# Mutating a minibinder against an Emiliania huxleyi protein

The target is a lipoyl-binding domain-containing protein from Emiliania huxleyi.

Target sequence, which may represent one domain: MSRTLFCPAGHLWARLRRAPAGGAGLVAARSAWRVEVGLTVHALEDIGDVIAVGHGPTAPGNRVEAGAALLTLDWEAHRVSTADELYHTQWALVEGAHPLHSPFGGTLLGLCSDDDARRLGPETVLATLHVDRPGLAASQLVGEAQYLAAVRGAPPGRFGRESTLHEQHSIGGHRAD

Starting minibinder sequence: SPPLTDDEVEELIERFFRERGVEVLFLDAERSEPGVFNVDVAVSKPSGRSVHRDEVEVLPGEADVERYVESVIAQ

Predicted structure:
């Protein structure tokens, strides 16, 4: 009964799951839905190696609105910028921050740890929310086919607006100075 | 004949929507009484998206499920 839906604007996947029943009377049966949120493969192509997670202003247990900042992934990457026939290679340090915004309103249940984020992959759950109205949340998302159509028309954005190009270095050295 | 299960009702609803070119974004059908289901569904129609929470009477047979699906599309 779980179904994966997508938010094209944020390149997010969302997986709706019925929450486990608690003890007697602890969870209303019809309103006990969780949504797990993560990044699509398309988003991951635009993110380097995650080095830190910044949690947003809302702590777990509290309500968030659609568009609320949940966390930010701070990342870095090294790209070869020049190579020559003399076996010298230049590289550039690219740094960026990838914000995660909630695709809908709900109660924040959890955010990923630094350890989970450093192992970021297409299955990594970055946030979990409780929603009272799962159909309403789903209506703000799209299916896989519509998502793939949307990303097919987008330009390649590897290290796009979320990155800052820093000083280039010769291979074999990091420039601190 | 035996009553439809929750899974059978969900499968029929998805099939009837698919046959009519409607994408199902979310579907949960839960029996509340014999032959009665609480249906929570979100669909993407050519005319737009809609969300429905209905109590649906489903006697044995597919016709009640098909009628429900057609009513959602008509809305």
């Amino acid at each position: 009964m779980s179904r994966t839906l997508f938010c094209p604007a944020g390149h997010l996947w969302a997986r709706l799951r019925r929450a486990p029943a608690g003890g007697a009377g602890l969870v209303a049966a019809r309103s006990a839905w969780r949504v797990e949120v993560g990044l699509t493969v398309h988003a991951l192509e635009d993110i380097g190696d995650v080095i830190a997670v910044g949690h947003g202003p809302t702590a777990p247990g509290n309500r968030v609105e659609a568009g609320a900042a949940l966390l930010t992934l701070d990342w870095e990457a090294h790209r070869v910028s020049t190579a020559d026939e003399l076996y010298h290679t230049q590289w550039a340090l690219v740094e960026g921050a990838h914000p995660l915004h909630s695709p809908f309103g709900g109660t924040l249940l959890g955010l990923c740890s630094d350890d989970d984020a450093r192992r970021l992959g297409p299955e990594t759950v970055l946030a979990t929310l409780h929603v009272d109205r799962p159909g309403l949340a789903a209506s703000q998302l799209v299916g896989e086919a519509q998502y793939l159509a949307a990303v097919r028309g987008a330009p390649p954005g590897r290290f796009g607006r979320e990155s800052t190009l820093h000083e280039q270095h010769s291979i074999g050295g990091h420039r601190a100075d | 004949s035996p009553p439809l299960t929750d899974d059978e009702v969900e499968e029929l609803i998805e099939r009837f929507f698919r046959e009519r070119g409607v994408e199902v974004l979310f579907l949960d059908a839960e029996r509340s009484e014999p032959g009665v289901f609480n249906v929570d569904v979100a669909v993407s129609k050519p005319s737009g998206r809609s969300v429905h929470r209905d109590e649906v009477e489903v006697l044995p047979g597919e016709a009640d499920v098909e009628r429900y699906v057609e009513s959602v599309i008509a809305q």

All structures and effects described here come from computational predictions of the complex and its interface, and none has been measured.

## 1. Round p.Leu25Phe

Against the starting design, p.Leu25Phe is predicted to bind far more weakly. Leu25, on the binder's first strand, rests against target Leu5 and Ala138. With phenylalanine in its place, the complex cannot be modelled reliably, so no new contacts can be assigned. Both side chains are hydrophobic, but a rigid ring may not fit where the smaller, more flexible leucine does. The starting design remains the current lead.

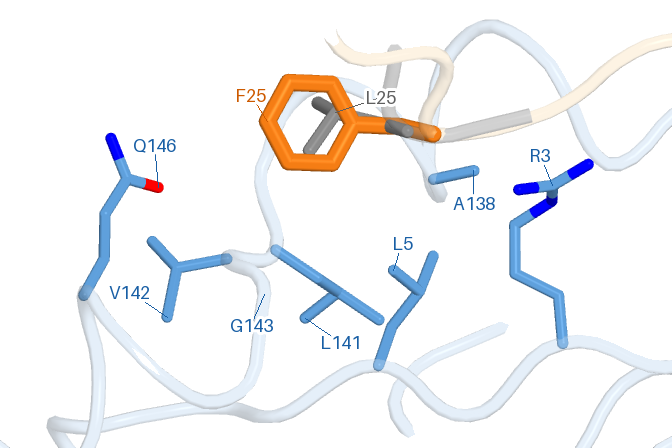
The p.Leu25Phe site near target Leu5 and Ala138, with the old side chain in gray, the new one in orange and target residues in blue. Throughout, dashed lines are the polar contacts of just the one model drawn; the text follows the consensus of the predictions, so the two can differ.

## 2. Round p.Arg53Lys

For p.Arg53Lys, the prediction is worse than for the current lead. Arg53, on the binder's third strand, lies against target Arg133, despite the positive charges on that residue and on nearby target Arg30. Lysine makes no lasting contact, and binder Val51 loses its packing with target Leu136. The flat guanidinium groups of arginines can stack together, so lysine may keep the unfavorable charge while giving up the compensating fit. Arginine stays.

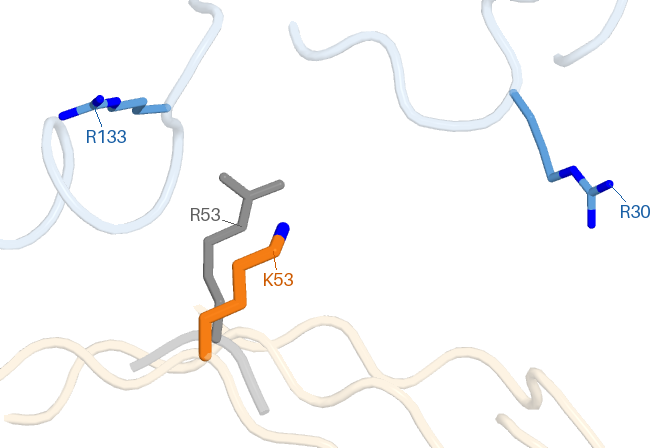
The p.Arg53Lys site with target Arg30 and Arg133.

## 3. Round p.Leu25Ile

The mutation p.Leu25Ile gives a much worse predicted binder. Isoleucine still reaches target Leu5 but meets Ser139 instead of Ala138, while binder Val51 comes away from target Gly135. Isoleucine matches leucine in size and differs by branching closer to the backbone. Together with round 1, this suggests that the site selects for shape as well as hydrophobicity. Leucine is retained.

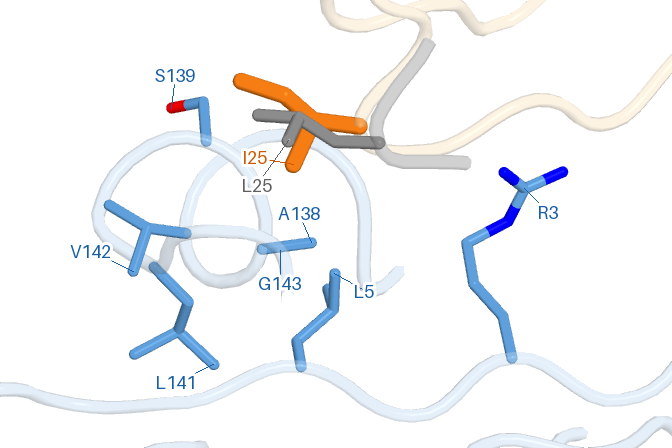
The p.Leu25Ile site with target Leu5, Ala138 and Ser139.

## 4. Round p.Arg49Val

Compared with the current lead, p.Arg49Val is far weaker in predicted binding. Arg49, on the binder's third strand, hydrogen-bonds to the backbone of target Ser139 and Leu141. Valine is short, has no side-chain donor, and only grazes target Ala138 and Leu141. The binder shifts, parting its Asp28 from target Trp33 and its Val51 from target Gly135 and Leu136. The arginine appears to hold this arrangement in place, and it is kept.

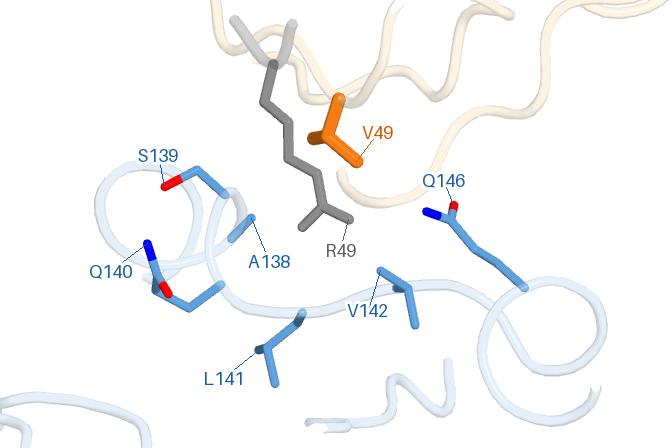
The p.Arg49Val site with target Ala138, Ser139 and Leu141.

## 5. Round p.Asn38Leu

The call on p.Asn38Leu is no appreciable difference in predicted binding. Asn38, on the binder's second strand, only brushes target Arg30, and leucine makes no consistent contact. There seems to be little to lose at this edge of the interface, and a hydrophobic side chain finds nothing to gain. The mutation is not adopted.

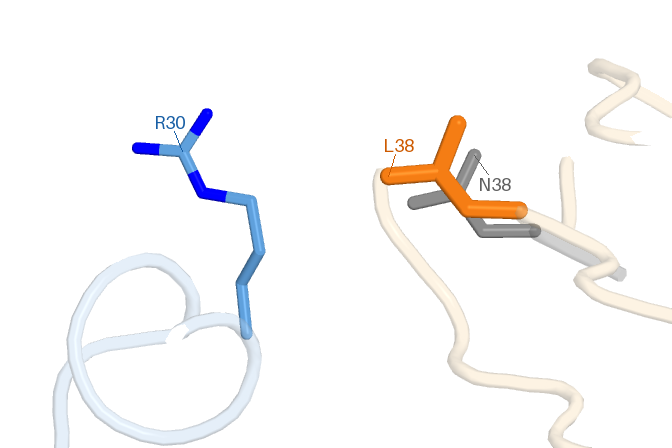
The p.Asn38Leu site with target Arg30.

## 6. Round p.Arg49Leu

With p.Arg49Leu, the design is expected to be a much worse binder. No dependable arrangement of the complex emerges, so the new contacts are unknown. Leucine is longer than valine but equally unable to reproduce arginine's hydrogen bonds to the backbone of target Ser139 and Leu141. Both results suggest that, in this design, position 49 needs a polar group with reach. The current lead stands.

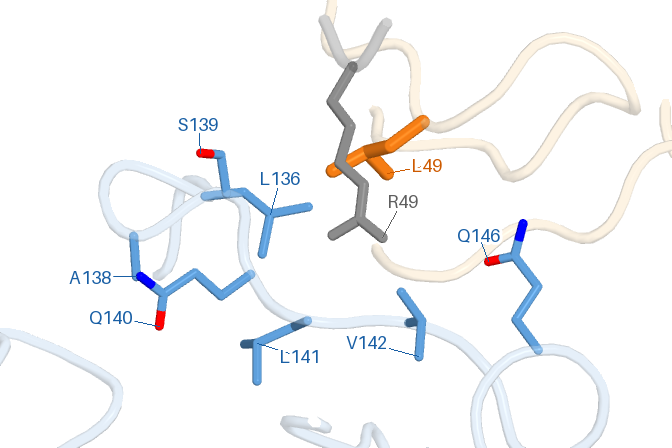
The p.Arg49Leu site with target Ser139 and Leu141.

## 7. Round p.Arg31Ala

Relative to the current lead, p.Arg31Ala is predicted to bind far more strongly. Position 31 lies on the binder's first strand, and neither arginine nor alanine holds a contact with the target there. The changes occur elsewhere. Binder Ser44 gains a hydrogen bond to target Gln146, and binder Ser50 settles against target Ser139 and hydrogen-bonds to its backbone. Meanwhile, binder Arg49 gives up its bonds to target Ser139 and Leu141, and binder Val51 leaves target Gly135.

The third strand thus engages the target differently, and the Arg49 bonds that seemed essential belong to just one way of docking. Removing a positive charge may help near an arginine-rich surface, but the contacts do not reveal how this distant mutation causes the rearrangement. The Ala31 design becomes the current lead.

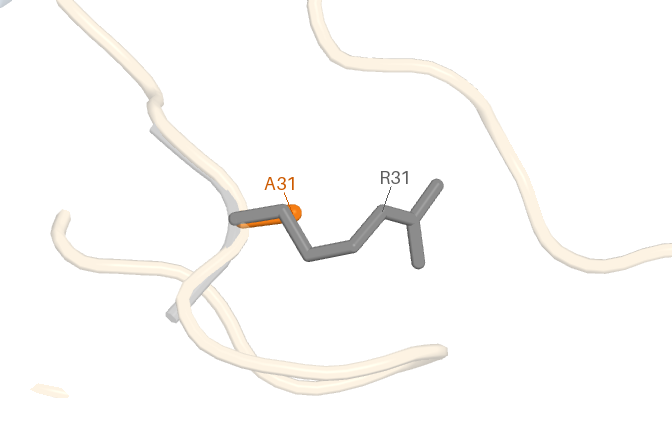
The p.Arg31Ala site, with the old binder superimposed on the new pose and no target residue close enough to draw.

## 8. Round p.Glu55Arg

For p.Glu55Arg, the predicted verdict is better. Position 55 is on the binder's third strand, where neither glutamate nor arginine makes a persistent target contact. The interface offers no explanation for the gain. Because this mutation adds positive charge, it also cautions against reading round 7 as a general rule about charge. Arg55 joins Ala31 in the current lead.

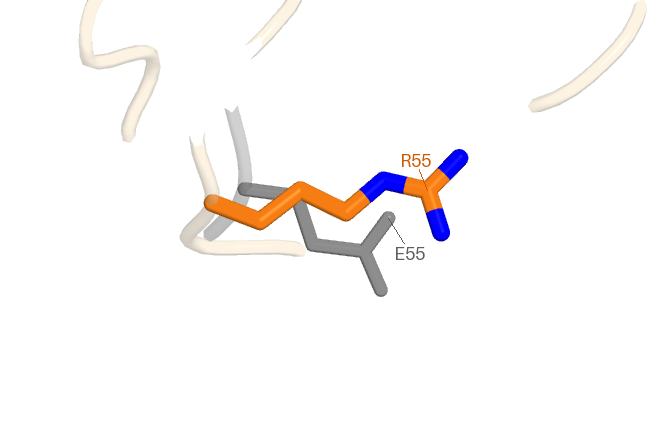
The p.Glu55Arg site, with no target residue close enough to draw.

## 9. Round p.Asp40Ile

The mutation p.Asp40Ile makes a far worse binder in the prediction. Asp40, on the binder's second strand, hydrogen-bonds to the backbone of target Gly135, near the start of a helix. Such places often expose amide groups that suit a carboxylate. Isoleucine cannot make this bond and instead leans on target Arg133 and Leu136.

The binder moves. Its Leu25 trades target Val142 for Gly143, its Phe26 trades target Gly135 and Ala138 for Leu136, and its Ser50 meets target Val142. The new packing apparently cannot make up for a well-placed polar anchor, and aspartate is retained.

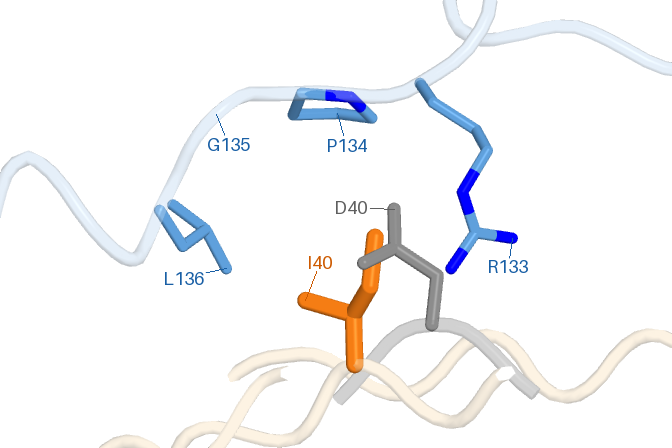
The p.Asp40Ile site with target Arg133, Gly135 and Leu136.

## 10. Round p.Asp40Asn

Set against the current lead, p.Asp40Asn is predicted to bind more weakly. Asparagine touches target Arg133 and hydrogen-bonds to the backbone of Pro134 instead of Gly135. Binder Phe26 leaves target Ala138 for Phe104 and Leu136, and binder Leu27 gains a backbone hydrogen bond with target Arg18. Binder Asp28, however, loses both its salt bridge to that arginine and its packing with target Trp33.

Proline has no backbone hydrogen to donate, so asparagine is presumably donating to its carbonyl, reversing aspartate's role as an acceptor. The penalty is smaller than for isoleucine, which suggests that polarity helps but that the carboxylate sets the preferred alignment. Asp40 stays.

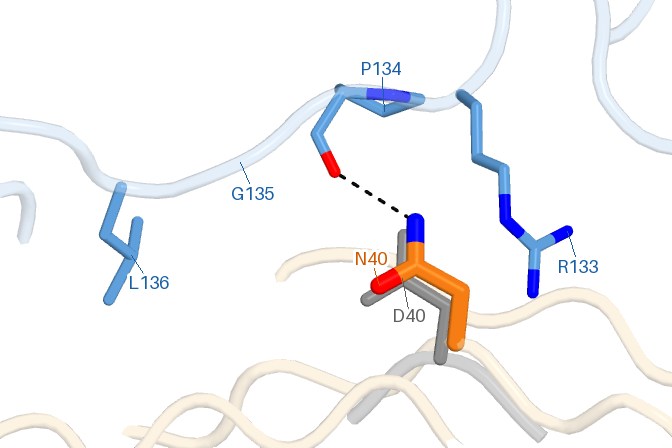
The p.Asp40Asn site with target Arg133, Pro134 and Gly135.

## 11. Round p.Asp6Pro

On p.Asp6Pro, the computed call is essentially no difference. Position 6 lies early in the binder's first helix, where proline is often tolerated, and neither residue keeps contact with the target. Elsewhere, binder Glu30 gains a hydrogen bond to the backbone of target Ser31, and binder Asn38 meets target Arg30. These peripheral additions bring no evident benefit, and the mutation is not carried forward.

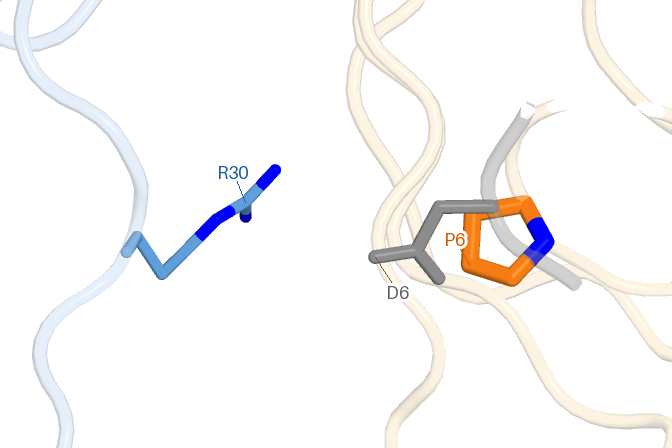
The p.Asp6Pro site with target Arg30.

## 12. Round p.Leu25Tyr

The design with p.Leu25Tyr is modelled as a much worse binder. In the current lead, Leu25 sits against target Leu5 and Val142. Tyrosine keeps both, reaches target Gly143 and hydrogen-bonds to target Gln146, while binder Glu14 picks up target Met1.

The losses fall on the neighboring strands. Binder Asp40 and His52 lose their hydrogen bonds to the backbone of target Gly135 and Leu136, respectively, and binder Ala42 leaves target Ala138. The larger ring probably wins its local contacts by prying the sheet away from the target helix. Leucine is kept.

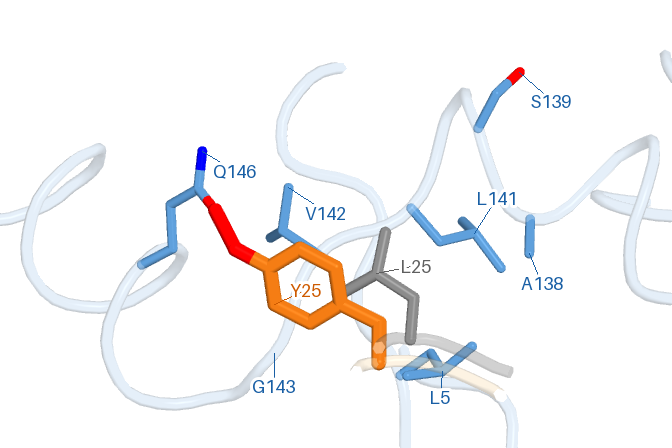
The p.Leu25Tyr site with target Leu5, Val142, Gly143 and Gln146.

## 13. Round p.Asp54Arg

In predicted binding, p.Asp54Arg and the current lead are roughly equivalent. Asp54, on the binder's third strand, forms a salt bridge with target Arg133. Arginine lies against that same residue, bringing like charges together. Binder Asp40 also loses its bond to target Gly135, and binder Ala42 its contact with target Ala138.

These changes look costly, and the contacts do not fully explain the neutral result. Arginine stacking may compensate, as proposed in round 2, and an exposed salt bridge is often worth little because water competes for both partners. With no gain, aspartate stays.

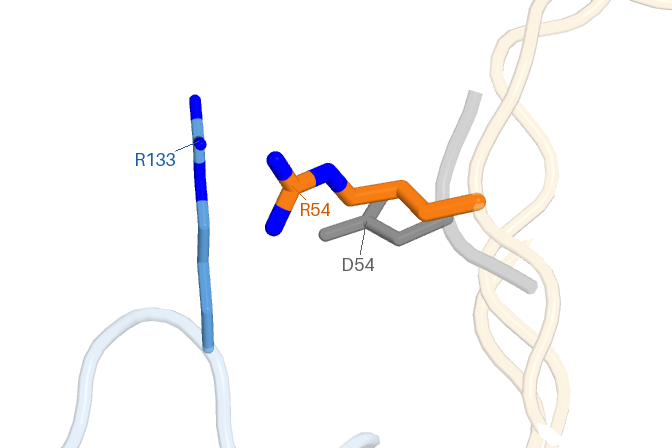
The p.Asp54Arg site with target Arg133.

## 14. Round p.Val58Asn

For p.Val58Asn, the prediction is far worse. Neither residue at this third-strand position has a steady hold on the target, yet the interface changes. Binder Leu25, Phe26 and Asp40 lose their respective contacts with target Val142, Ala138 and Gly135. Features of the starting design return: binder Arg49 bonds to the backbone of target Leu141, binder Val51 meets target Leu136, and binder Arg53 approaches the like-charged target Arg133.

Valine favors strands much more than asparagine does, so it may support the sheet geometry that the newer interface requires. Val58 is retained.

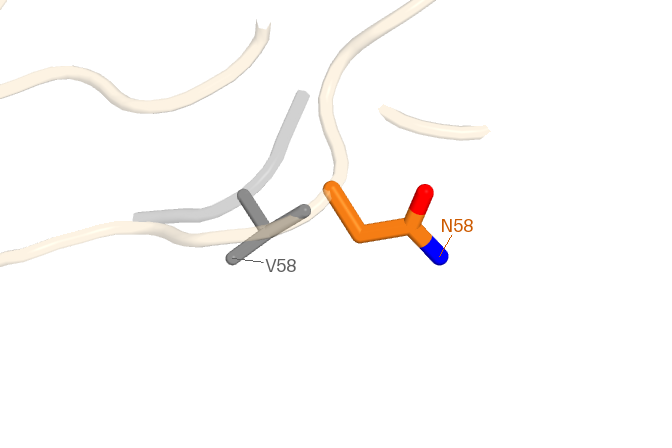
The p.Val58Asn site, with the old binder superimposed on the new pose and no target residue close enough to draw.

## 15. Round p.Leu25Phe

In the Ala31 and Arg55 background, p.Leu25Phe yields a far worse predicted binder. Leucine packs against target Leu5 and Val142, whereas phenylalanine leaves the complex without a trustworthy model, as in round 1. The rearranged interface appears no more able to accommodate the ring than the original. The current lead is unchanged.

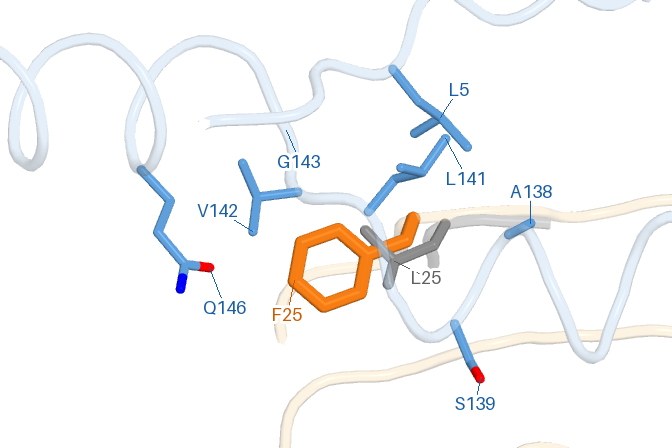
The p.Leu25Phe site with target Leu5 and Val142.

## The resulting design

The best design overall is p.Arg31Ala/p.Glu55Arg. It is predicted to bind far better than the starting design, with a confidently modelled interface, although neither mutated residue makes a steady target contact.

Final sequence: SPPLTDDEVEELIERFFRERGVEVLFLDAEASEPGVFNVDVAVSKPSGRSVHRDRVEVLPGEADVERYVESVIAQ

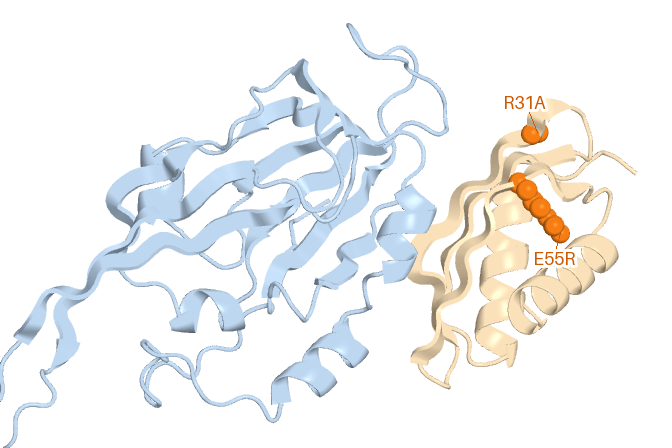
The whole final complex, with the target in pale blue, the binder in pale orange and the side chains that differ from the start as orange spheres.

## What the predictions favor

The predictions favor a sheet that presents closely fitted hydrophobic residues to the target. Binder position 25 calls for leucine against target Leu5 and Val142, since isoleucine, phenylalanine and tyrosine all fare much worse. Beside it, binder Phe26 supplies a broad aromatic surface for target Leu16, Trp33, Pro134, Gly135 and Ala138, while the small binder Ala42 fits against target Ala138 and Ser139. These latter positions were not mutated, so their roles rest on the models alone.

Polar groups that meet the target's backbone appear to align this packing. Position 40 prefers aspartate, facing target Gly135, over a neutral or hydrophobic substitute. Binder Ser50 and His52 bond to the backbone of target Ser139 and Leu136, and binder Val24 uses its own backbone to bond with target Arg3. Where binder Arg49 provides the anchor instead, as in the starting design, hydrophobic replacements are disfavored.

Acidic binder residues meet the surrounding target arginines: Glu10 and Asp28 pair with Arg18, Glu14 with Arg3, and Asp54 with Arg133. Only Asp54 was tested, and its charge can be reversed with little predicted effect.

Away from direct contact, the predictions favor Ala31, Arg55 and the strand-forming Val58. They argue against added bulk at position 25, against a polar asparagine at position 58, and against new local contacts that pull the sheet from its fit along the target helix.